Recognition of a Euzebya carboxypeptidase regulatory-like domain-containing protein by a minibinder

Target sequence, possibly one domain of the full protein: MKDLTDDQLLAVLGEALRLSEPVPDAVRDMARGALAWRTIDAELAAITSDSAVEGLVGVRGTAVARTVLFTAGEVEVELTVASTTTDAEGRSRLTLSGQVVPEARVSVRIQHREGETLVTSDEFGAFAAVDVPRGPARVLLDLPDGPVVTEAVTL

Starting binder sequence: MSREEIIEIVLEEFPFDLWIIKFLIEEIEETKDEEEREFLKKNLLKNIKWFMKRVRKELKKRQ

The predicted pose of the binder on its target:
């Protein structure tokens, strides 16, 4: 019942780092570029809803129905897996749609195993990205009040 | 829940967090500029704090 201590979590982190795969080259390159974005200043948008986990939404269609909601203060980011296709090499490629609230036209960087997909939201805060690899991803938004980065989610 | 089970959850659910933390450790080891090293250490600490918060949240969901 007791929560893990910081020391216990640090021990878990240390072992997980030893067991984890090497940093993919595309992720390393993206992370070096993102240092110029000053990710230390980014506010974290925590997952507040994930239709794949909650079950209460009851949505069990194709894999493309998943919707994840992230919140950081007054900012909300909604991310939906709109569809999944297969490329010539048999790899799953996702089409994502998203919404930022309050409405803003901003740069949106969808960061993933292959680096990042850069899109721009419209005046209503809506955005879309195609050809996103399945797997862990996060979204960085360059909002007027400062950068926001979502918790990573495996899509 | 055992320590091994927690490690498995971390590897499955937080691979991106692990990549960023590992990248920062490697950059800290390679940098020659003390001012840059201190900046990277601050970023690493922030990411570790995020990681710990996220893992606690995930484990609470699974209780």
């Amino acid at each position: 019942m007791k929560d893990l201590t910081d020391d216990q979590l640090l021990a878990v982190l240390g072992e997980a780092l030893r067991l984890s795969e090497p940093v993919p080259d595309a992720v390393r390159d993206m992370a070096r570029g993102a240092l110029a974005w000053r990710t230390i200043d980014a506010e974290l948008a925590a997952i507040t809803s994930d239709s794949a986990v909650e079950g209460l939404v009851g949505v069990r269609g194709t894999a493309v129905a998943r919707t994840v909601l992230f919140t950081a203060g007054e900012v909300e980011v909604e991310l939906t897996v709109a569809s999944t296709t297969t490329d010539a090499e048999g790899r799953s490629r996702l089409t994502l749609s998203g919404q930022v609230v309050p409405e803003a036209r901003v740069s949106v960087r969808i960061q993933h195993r292959e680096g990042e997909t850069l899109v721009t939201s419209d005046e209503f805060g809506a955005f879309a990205a195609v050809d996103v690899p399945r797997g862990p991803a996060r979204v960085l938004l360059d909002l007027p009040d400062g950068p926001v980065v979502t918790e990573a989610v495996t899509l | 829940m055992s320590r091994e089970e927690i490690i498995e959850i971390v590897l499955e659910e937080f691979p991106f967090d692990l990549w960023i933390i590992k990248f920062l450790i490697e950059e800290i080891e390679e940098t020659k500029d003390e001012e840059e090293r201190e900046f990277l250490k601050k970023n690493l600490l922030k990411n570790i704090k995020w990681f710990m918060k996220r893992v606690r949240k995930e484990l609470k969901k699974r209780q």

The site combined a helical stretch of the target rich in nonpolar side chains (Leu9, Val12, Leu13, Ala16, Leu17), the loop after it, and surfaces around Ile40 and Pro136. Target Asp6, Arg28, Arg32 and Glu151 supplied charges. The 63-residue binder met this site with three helices.

All structures and binding effects described here were computed, and none was tested by experiment. Each variant was made from and compared with the baseline, the best design up to that point. Residues belong to the binder unless assigned to the target.

1. For Lys22Arg with Phe51Trp, the predicted outcome was essentially unchanged affinity. Arg22 kept the lysine's hydrogen bonds to target Ser20 and Glu21 but lost its backbone bond and packing at target Leu17. The larger ring of Trp51 covered target Leu9 and Val12 as well as Leu13, the phenylalanine's only partner. A loss and a gain may have cancelled, or neither may have mattered much. The starting design remained the baseline.

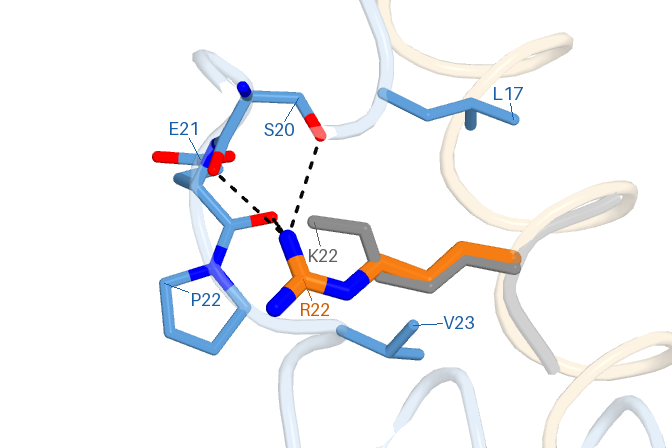
Lys22Arg beside target Leu17, Ser20 and Glu21, with the old side chain in gray, the new one in orange and target residues in blue. Each close-up shows one of several predicted models, with close polar atoms joined by dashes; a bond that most other predictions lack is treated as absent in the text.

2. The Leu11Phe and Lys22Tyr variant was predicted to be a severely impaired binder and was set aside. Leu11 had rested against target Ala16, Leu19 and Ser20, while Lys22 had bonded to the target backbone at Leu17, Ser20 and Glu21. Tyrosine cannot reproduce an ammonium group's several hydrogen bonds, but the variant could not be placed reliably on the target, so its contacts offered no explanation.

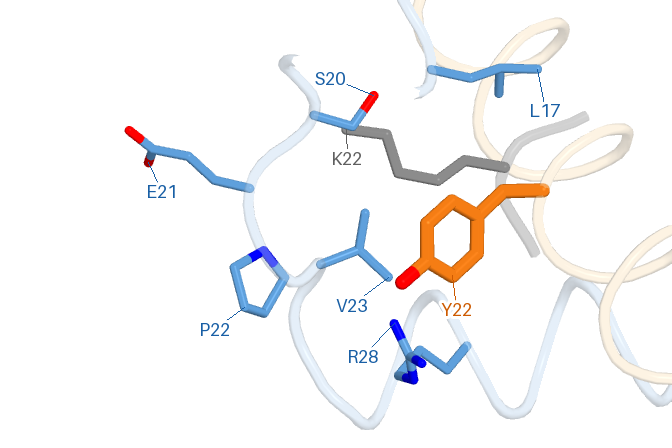
Lys22Tyr with target Leu17, Ser20, Glu21 and Arg28.

3. Leu11Pro with Ile25Pro appeared detrimental to modelled binding, and neither was kept. Pro11 retained only target Ala16 of the leucine's three partners. Ile25 had merely grazed target Leu17, and Pro25 found no stable partner. Proline lacks the amide hydrogen that a helix normally uses, so strain in the binder's first two helices may have compounded the lost packing.

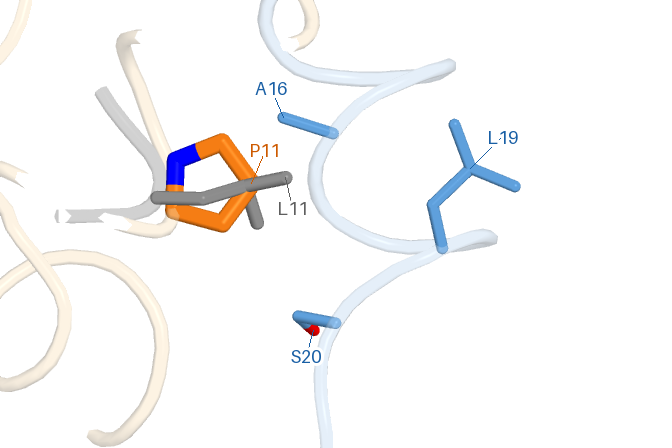
Leu11Pro with target Ala16, Leu19 and Ser20.

4. For the Ile7Val and Phe51Trp variant, predicted binding improved, and both mutations entered the baseline. Ile7 had lain against target Glu15, whereas the smaller valine also met target Val12 and Ala16. Trp51 again spread from target Leu13 onto Leu9 and Val12. Fuller coverage of this nonpolar helix face was a plausible cause. Since Phe51Trp had also been part of the neutral first variant, either Val7 contributed here or Arg22 had masked a benefit there.

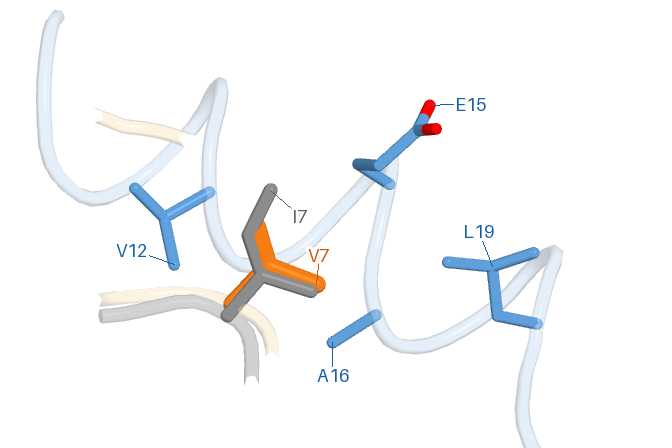
Ile7Val with target Val12, Glu15, Ala16 and Leu19.

5. For Phe39Asp with Met52Lys, the predicted outcome was a gain of affinity, and both were carried forward. Phe39 had leaned on target Trp37 and Ile40, while Asp39 only brushed the latter. Lys52 gave up the methionine's contact with target Leu10, stayed against target Asp6 and Leu9, and formed a salt bridge to that aspartate. The new charge pair may have outweighed the lost packing, although neither mutation was examined alone.

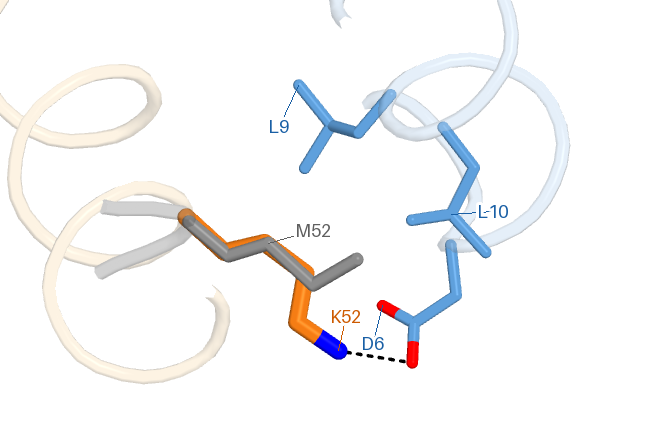
Met52Lys with target Asp6, Leu9 and Leu10.

6. The Leu11Trp and Pro15Tyr variant was computed to be a much poorer binder and was discarded. Despite its size, Trp11 touched only target Leu19, losing the leucine's contacts with target Ala16 and Ser20. Tyr15 sat against target Pro136, as the proline had. Nearby, Phe16 changed some partners and Trp19 lost target Arg113, suggesting that the added bulk disturbed the seating of the second helix.

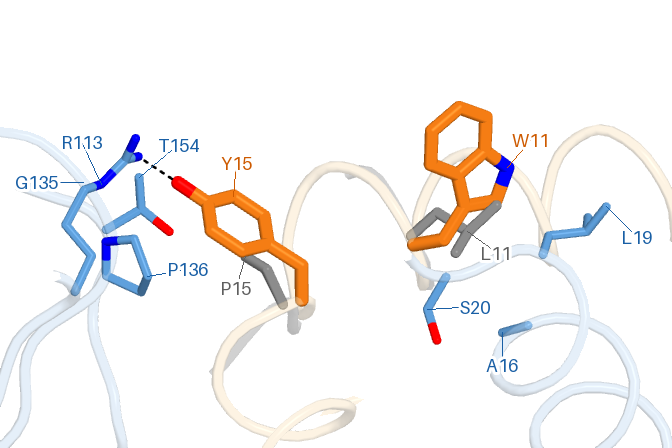
Leu11Trp and Pro15Tyr with target Ala16, Leu19, Ser20, Arg113 and Pro136.

7. Glu26Thr with Lys57Glu appeared harmful to predicted binding, so the baseline stood. The short, neutral Thr26 lost the salt bridge from Glu26 to target Arg28. Lys57 had donated a hydrogen bond to the backbone of target Ile47, whereas Glu57 brought a negative charge close to target Glu151. One mutation removed an attraction and the other introduced a likely repulsion, and either could have been responsible.

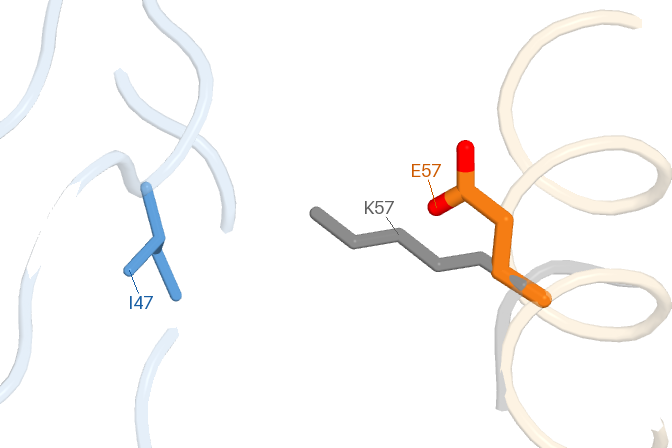
Lys57Glu with target Ile47.

8. For the Pro15Ala and Leu18Tyr variant, modelled binding deteriorated, and the pair was dropped. Ala15 kept little of the proline's contact with target Pro136. Tyr18 added target Leu13 and Ser20 to the leucine's partners, target Ala16 and Leu17, but elsewhere Val7 lost target Ala16 and Leu59 lost target Leu4. The ring's wider reach apparently did not make up for looser packing at other positions.

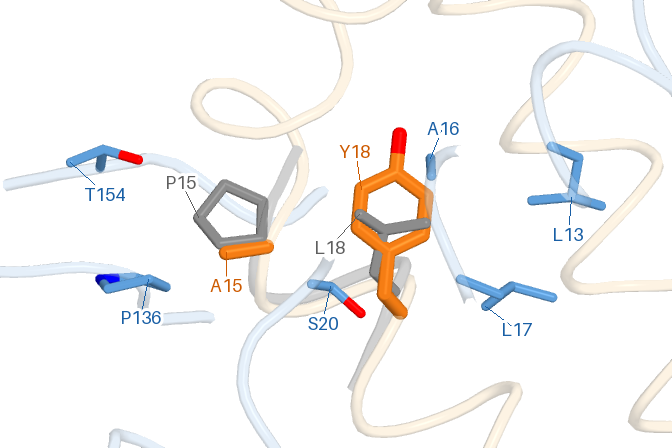
Leu18Tyr and Pro15Ala with target Leu13, Ala16, Leu17, Ser20 and Pro136.

9. For Lys46Tyr with Trp51Val, the predicted outcome was a large loss of affinity, and the baseline was retained. Lys46 had bonded to the target backbone at Ile40 and Ala42, but Tyr46 scarcely reached the first of these. Val51 held target Leu13 while giving up Leu9 and Val12 on the same helix. The binder's third helix thus lost a polar anchor and nonpolar coverage together, which could explain the size of the effect.

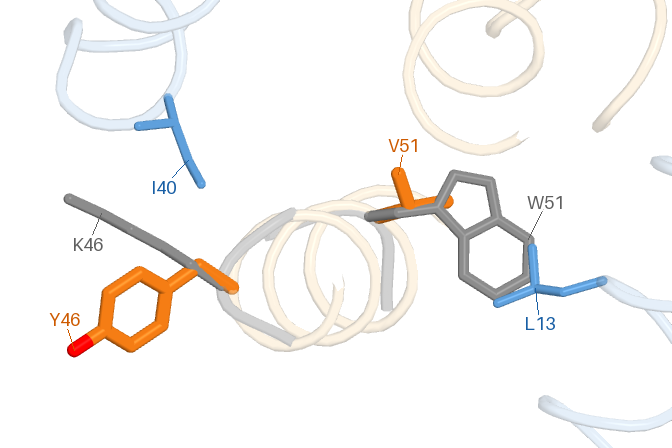
Lys46Tyr and Trp51Val with target Leu13 and Ile40, the old binder superimposed on the new pose.

10. The Phe16Tyr and Leu24Phe variant emerged from modelling as a greatly impaired binder and was not adopted. Phe16 had nestled among target Gln111, Pro136, Ala137, Arg138 and Ala152. Tyr16 lay against target Val27, Gln111 and His112, and Trp19 also lost target Pro136. The added hydroxyl may have been hard to accommodate in the original niche. Phe24 reached target Leu35 and Ile40, where leucine had made no lasting contact, but whether this helped or harmed could not be separated.

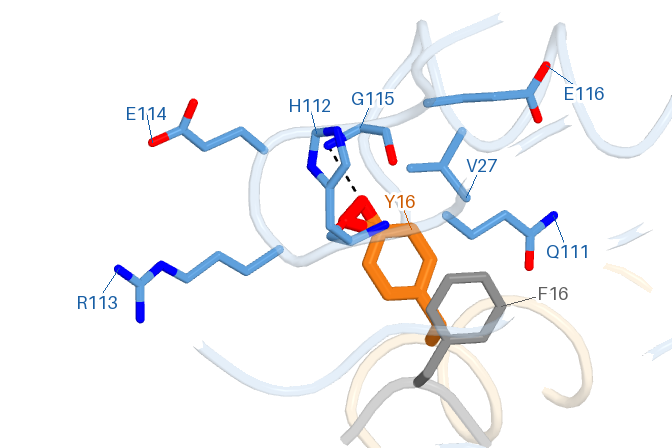
Phe16Tyr with target Val27, Gln111 and His112.

11. Trp19Phe with Phe23Met appeared strongly detrimental to computed binding, and neither was kept. Trp19 had hydrogen-bonded to target Glu21 and spanned target Pro24, Val27, Arg113 and Pro136. Phe19, smaller and without a hydrogen-bond donor in its ring, touched only target Val23, Pro24 and Val27. Met23 preserved most of the phenylalanine's contacts but lost target Arg32. The original aromatic pair seemed better able to bridge this broad surface.

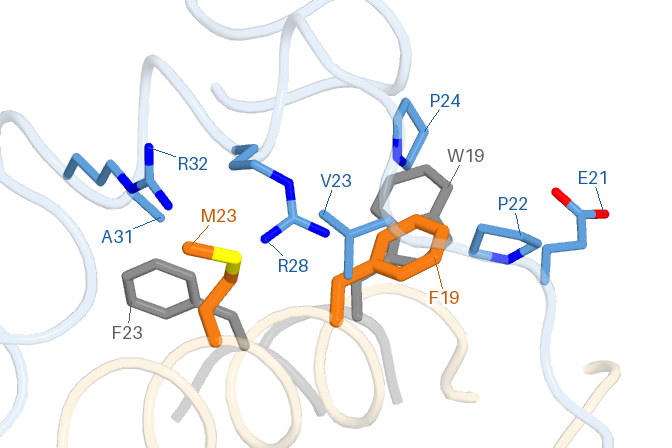
Trp19Phe and Phe23Met with target Glu21, Val23, Pro24, Arg28, Ala31 and Arg32.

12. For the Leu11Phe and Arg54Gln variant, predicted binding deteriorated sharply, leaving the baseline in place. Phe11 kept all three of the leucine's partners. Gln54 rested on target Leu44, having lost the arginine's salt bridge to target Glu151 and backbone bond to target Ala152. Lys46 also lost its bonds to the target backbone, although Asp17 gained a salt bridge to target Arg138. The contacts pointed toward position 54 without clearing Phe11, which had also featured in the second variant.

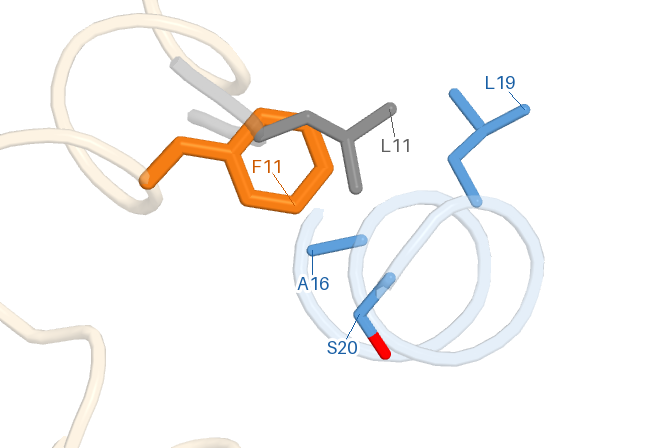
Leu11Phe with target Ala16, Leu19 and Ser20.

13. For Lys57Arg with Lys61Arg, the predicted outcome was higher affinity, and this variant became the baseline. Position 57 exchanged a hydrogen bond to the backbone of target Ile47 for a salt bridge to target Glu151. Arg61 settled against target Val53, whereas the lysine had lacked a consistent partner. Net charge was unchanged, so arginine's longer reach and broad guanidinium group probably helped at one or both positions.

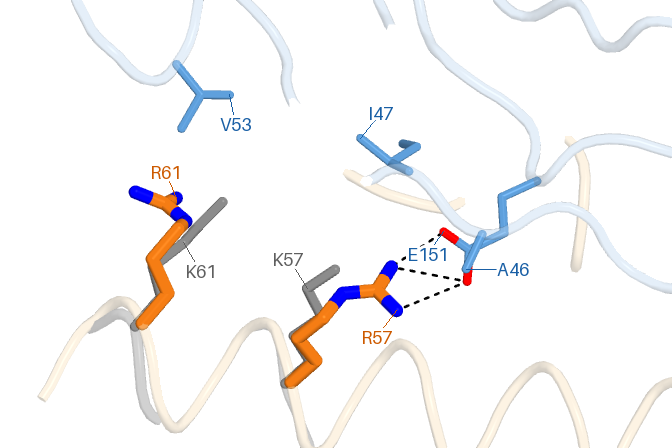
Lys57Arg and Lys61Arg with target Ala46, Ile47, Val53 and Glu151.

14. The Arg3Val and Phe23Tyr variant was predicted to be a roughly equivalent binder and did not replace the baseline. Val3 only skimmed target Val12 and lost the arginine's packing and backbone bond at target Ala11, but it also removed a positive charge near target Arg18. Tyr23 retained target Val23, Arg28, Ala31 and Arg32 and added target Leu35. Both positions seemed to tolerate these changes, though opposing effects remained possible.

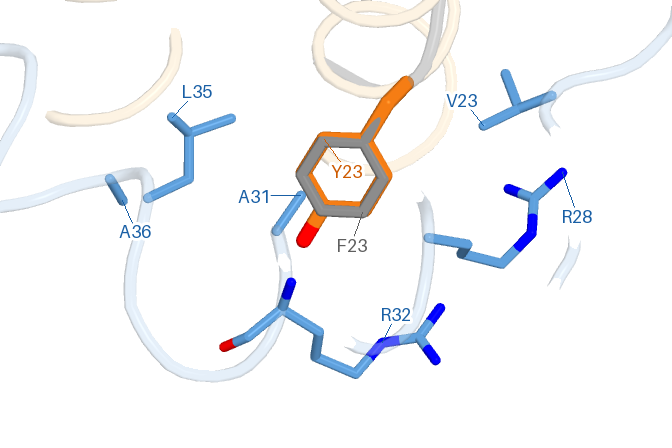
Phe23Tyr with target Val23, Arg28, Ala31, Arg32 and Leu35.

15. Glu26Asp with Lys46Asn appeared highly damaging to modelled binding, and both were rejected. Asp26 maintained the salt bridge to target Arg28. Asn46 made no sustained contact, whereas the lysine had lain along target Ile40 and bonded to the target backbone at Thr39, Ile40 and Ala42. Position 46 was therefore the likelier cause, since asparagine has neither the length nor the charge to engage those carbonyls as lysine did.

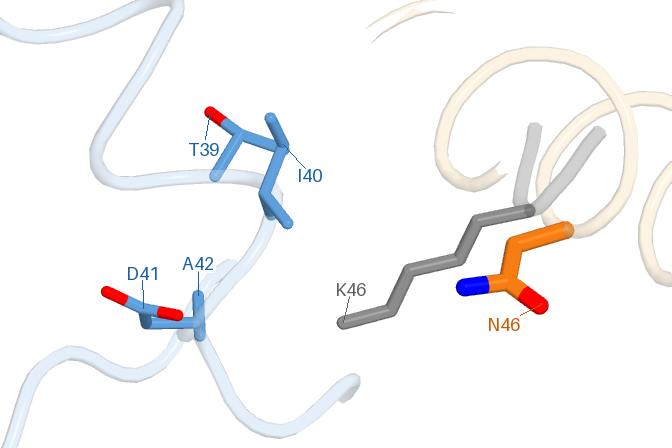
Lys46Asn with target Thr39, Ile40, Asp41 and Ala42.

16. For the Asn43Ser and Arg57Gln variant, binding was expected to weaken greatly, and the baseline stood. Asn43 had bonded to target Thr39 and the backbone of target Ala36 while touching target Ile40. Serine replaced all this with a backbone bond to target Trp37. The neutral Gln57 lost the salt bridge to target Glu151 and hardly met that residue. Both losses plausibly loosened the third helix's hold.

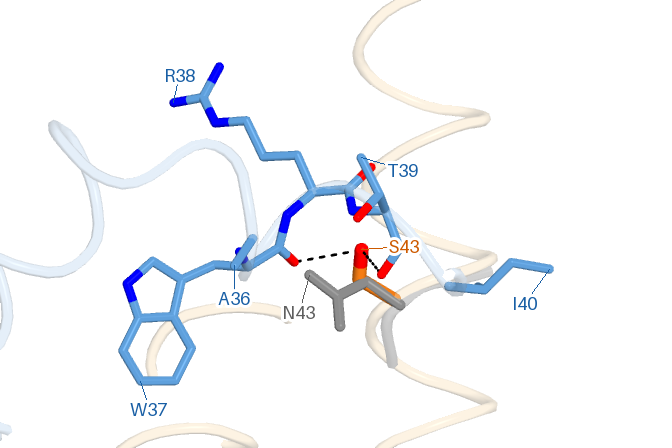
Asn43Ser with target Ala36, Trp37, Thr39 and Ile40.

17. For Pro15Asn with Lys22Met, the predicted outcome was a steep fall in affinity, and neither was carried forward. Asn15 largely withdrew from target Pro136. Met22 fitted against target Leu17, Pro22 and Val23 but made none of the lysine's hydrogen bonds, and Trp19 lost its bond to target Glu21. Methionine resembles lysine in shape, so the result suggested a role for the ammonium group, with an unknown contribution from position 15.

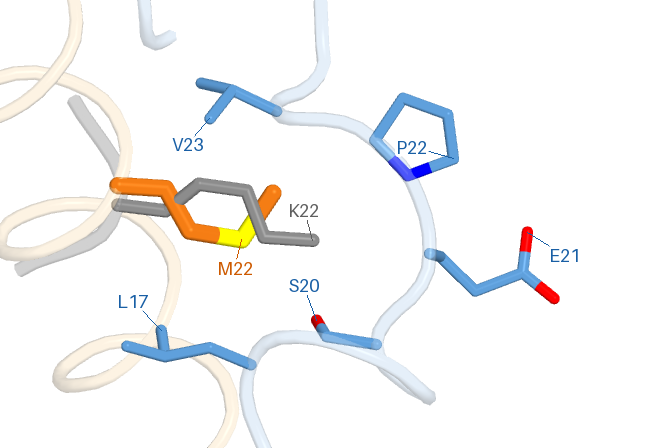
Lys22Met with target Leu17, Ser20, Glu21, Pro22 and Val23.

18. The Ile25Leu and Arg54Lys variant was computed to be a weaker binder and was set aside. Leu25 stayed at the fringe of target Leu17, like the isoleucine. Lys54 still touched target Glu151 but formed neither the salt bridge to it nor the backbone bond to target Ala152. Positive charge alone seemed insufficient here, perhaps because arginine can more readily span both acceptors.

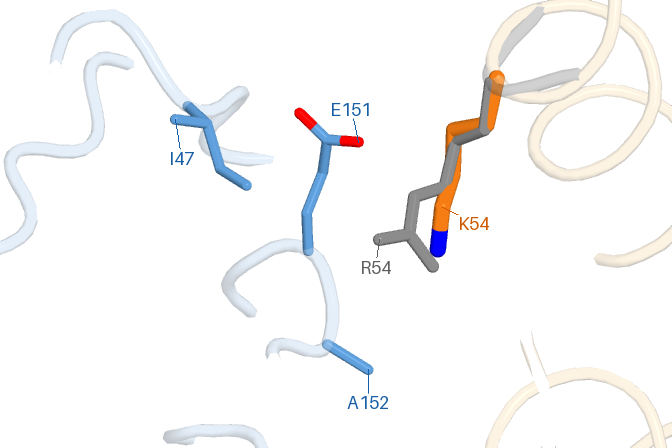
Arg54Lys with target Ile47, Glu151 and Ala152.

19. Arg3Lys with Arg54Ile appeared severely detrimental to predicted binding, and the baseline was kept. Lys3 stayed against target Ala11 without the arginine's backbone bond. Ile54 lost the polar links to target Glu151 and Ala152 and made only glancing contact with target Leu44. Because an earlier variant had dispensed with Arg3 at little apparent cost, position 54 was the more probable cause.

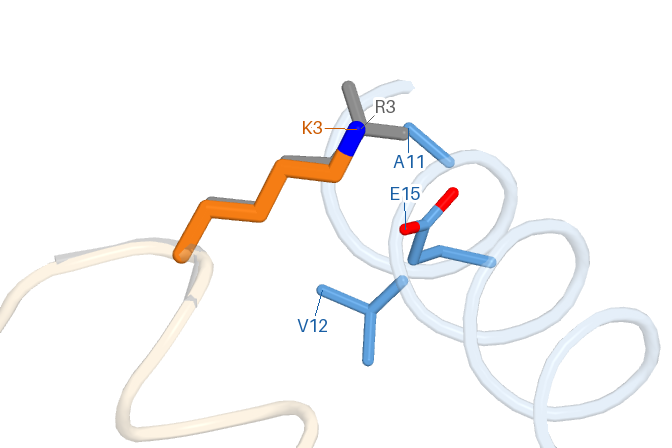
Arg3Lys with target Ala11, Val12 and Glu15, the old binder superimposed on the new pose.

The best design overall was variant 13: MSREEIVEIVLEEFPFDLWIIKFLIEEIEETKDEEEREDLKKNLLKNIKWWKKRVRRELKRRQ

It carried Ile7Val, Phe39Asp, Phe51Trp, Met52Lys, Lys57Arg and Lys61Arg. Its interface was modelled with confidence, and it was predicted to bind far better than the starting design.

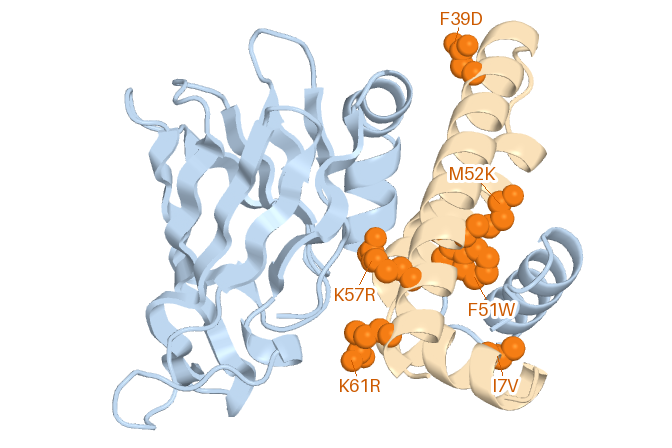
The whole final complex, with the target in pale blue, the binder in pale orange and the side chains that differ from the start as orange spheres.

Because mutations came in pairs, preferences at single positions remained inferences. Against the target helix running from Leu9 to Leu19, the predictions favored nonpolar side chains of matched size: a compact Val7, leucines at 11 and 18, and a broad Trp51. Around target Pro136 they favored Pro15, Phe16 and Trp19, while position 23 accepted phenylalanine or tyrosine.

Among polar contacts, the predictions favored lysines at 22 and 46, each donating hydrogen bonds to a cluster of target backbone carbonyls, supported by Asn43. They also favored complementary charges, with Glu26 facing target Arg28, Lys52 facing target Asp6, and arginines at 54 and 57 facing target Glu151. Arg61 extended the interface to target Val53.

The changes to avoid, on these predictions, were prolines at 11 and 25, aromatic bulk at 11, tyrosine at 16, smaller side chains at 19 and 51, uncharged residues at 22 or 46, an acidic or neutral residue at 57, and replacement of Arg54, even by lysine.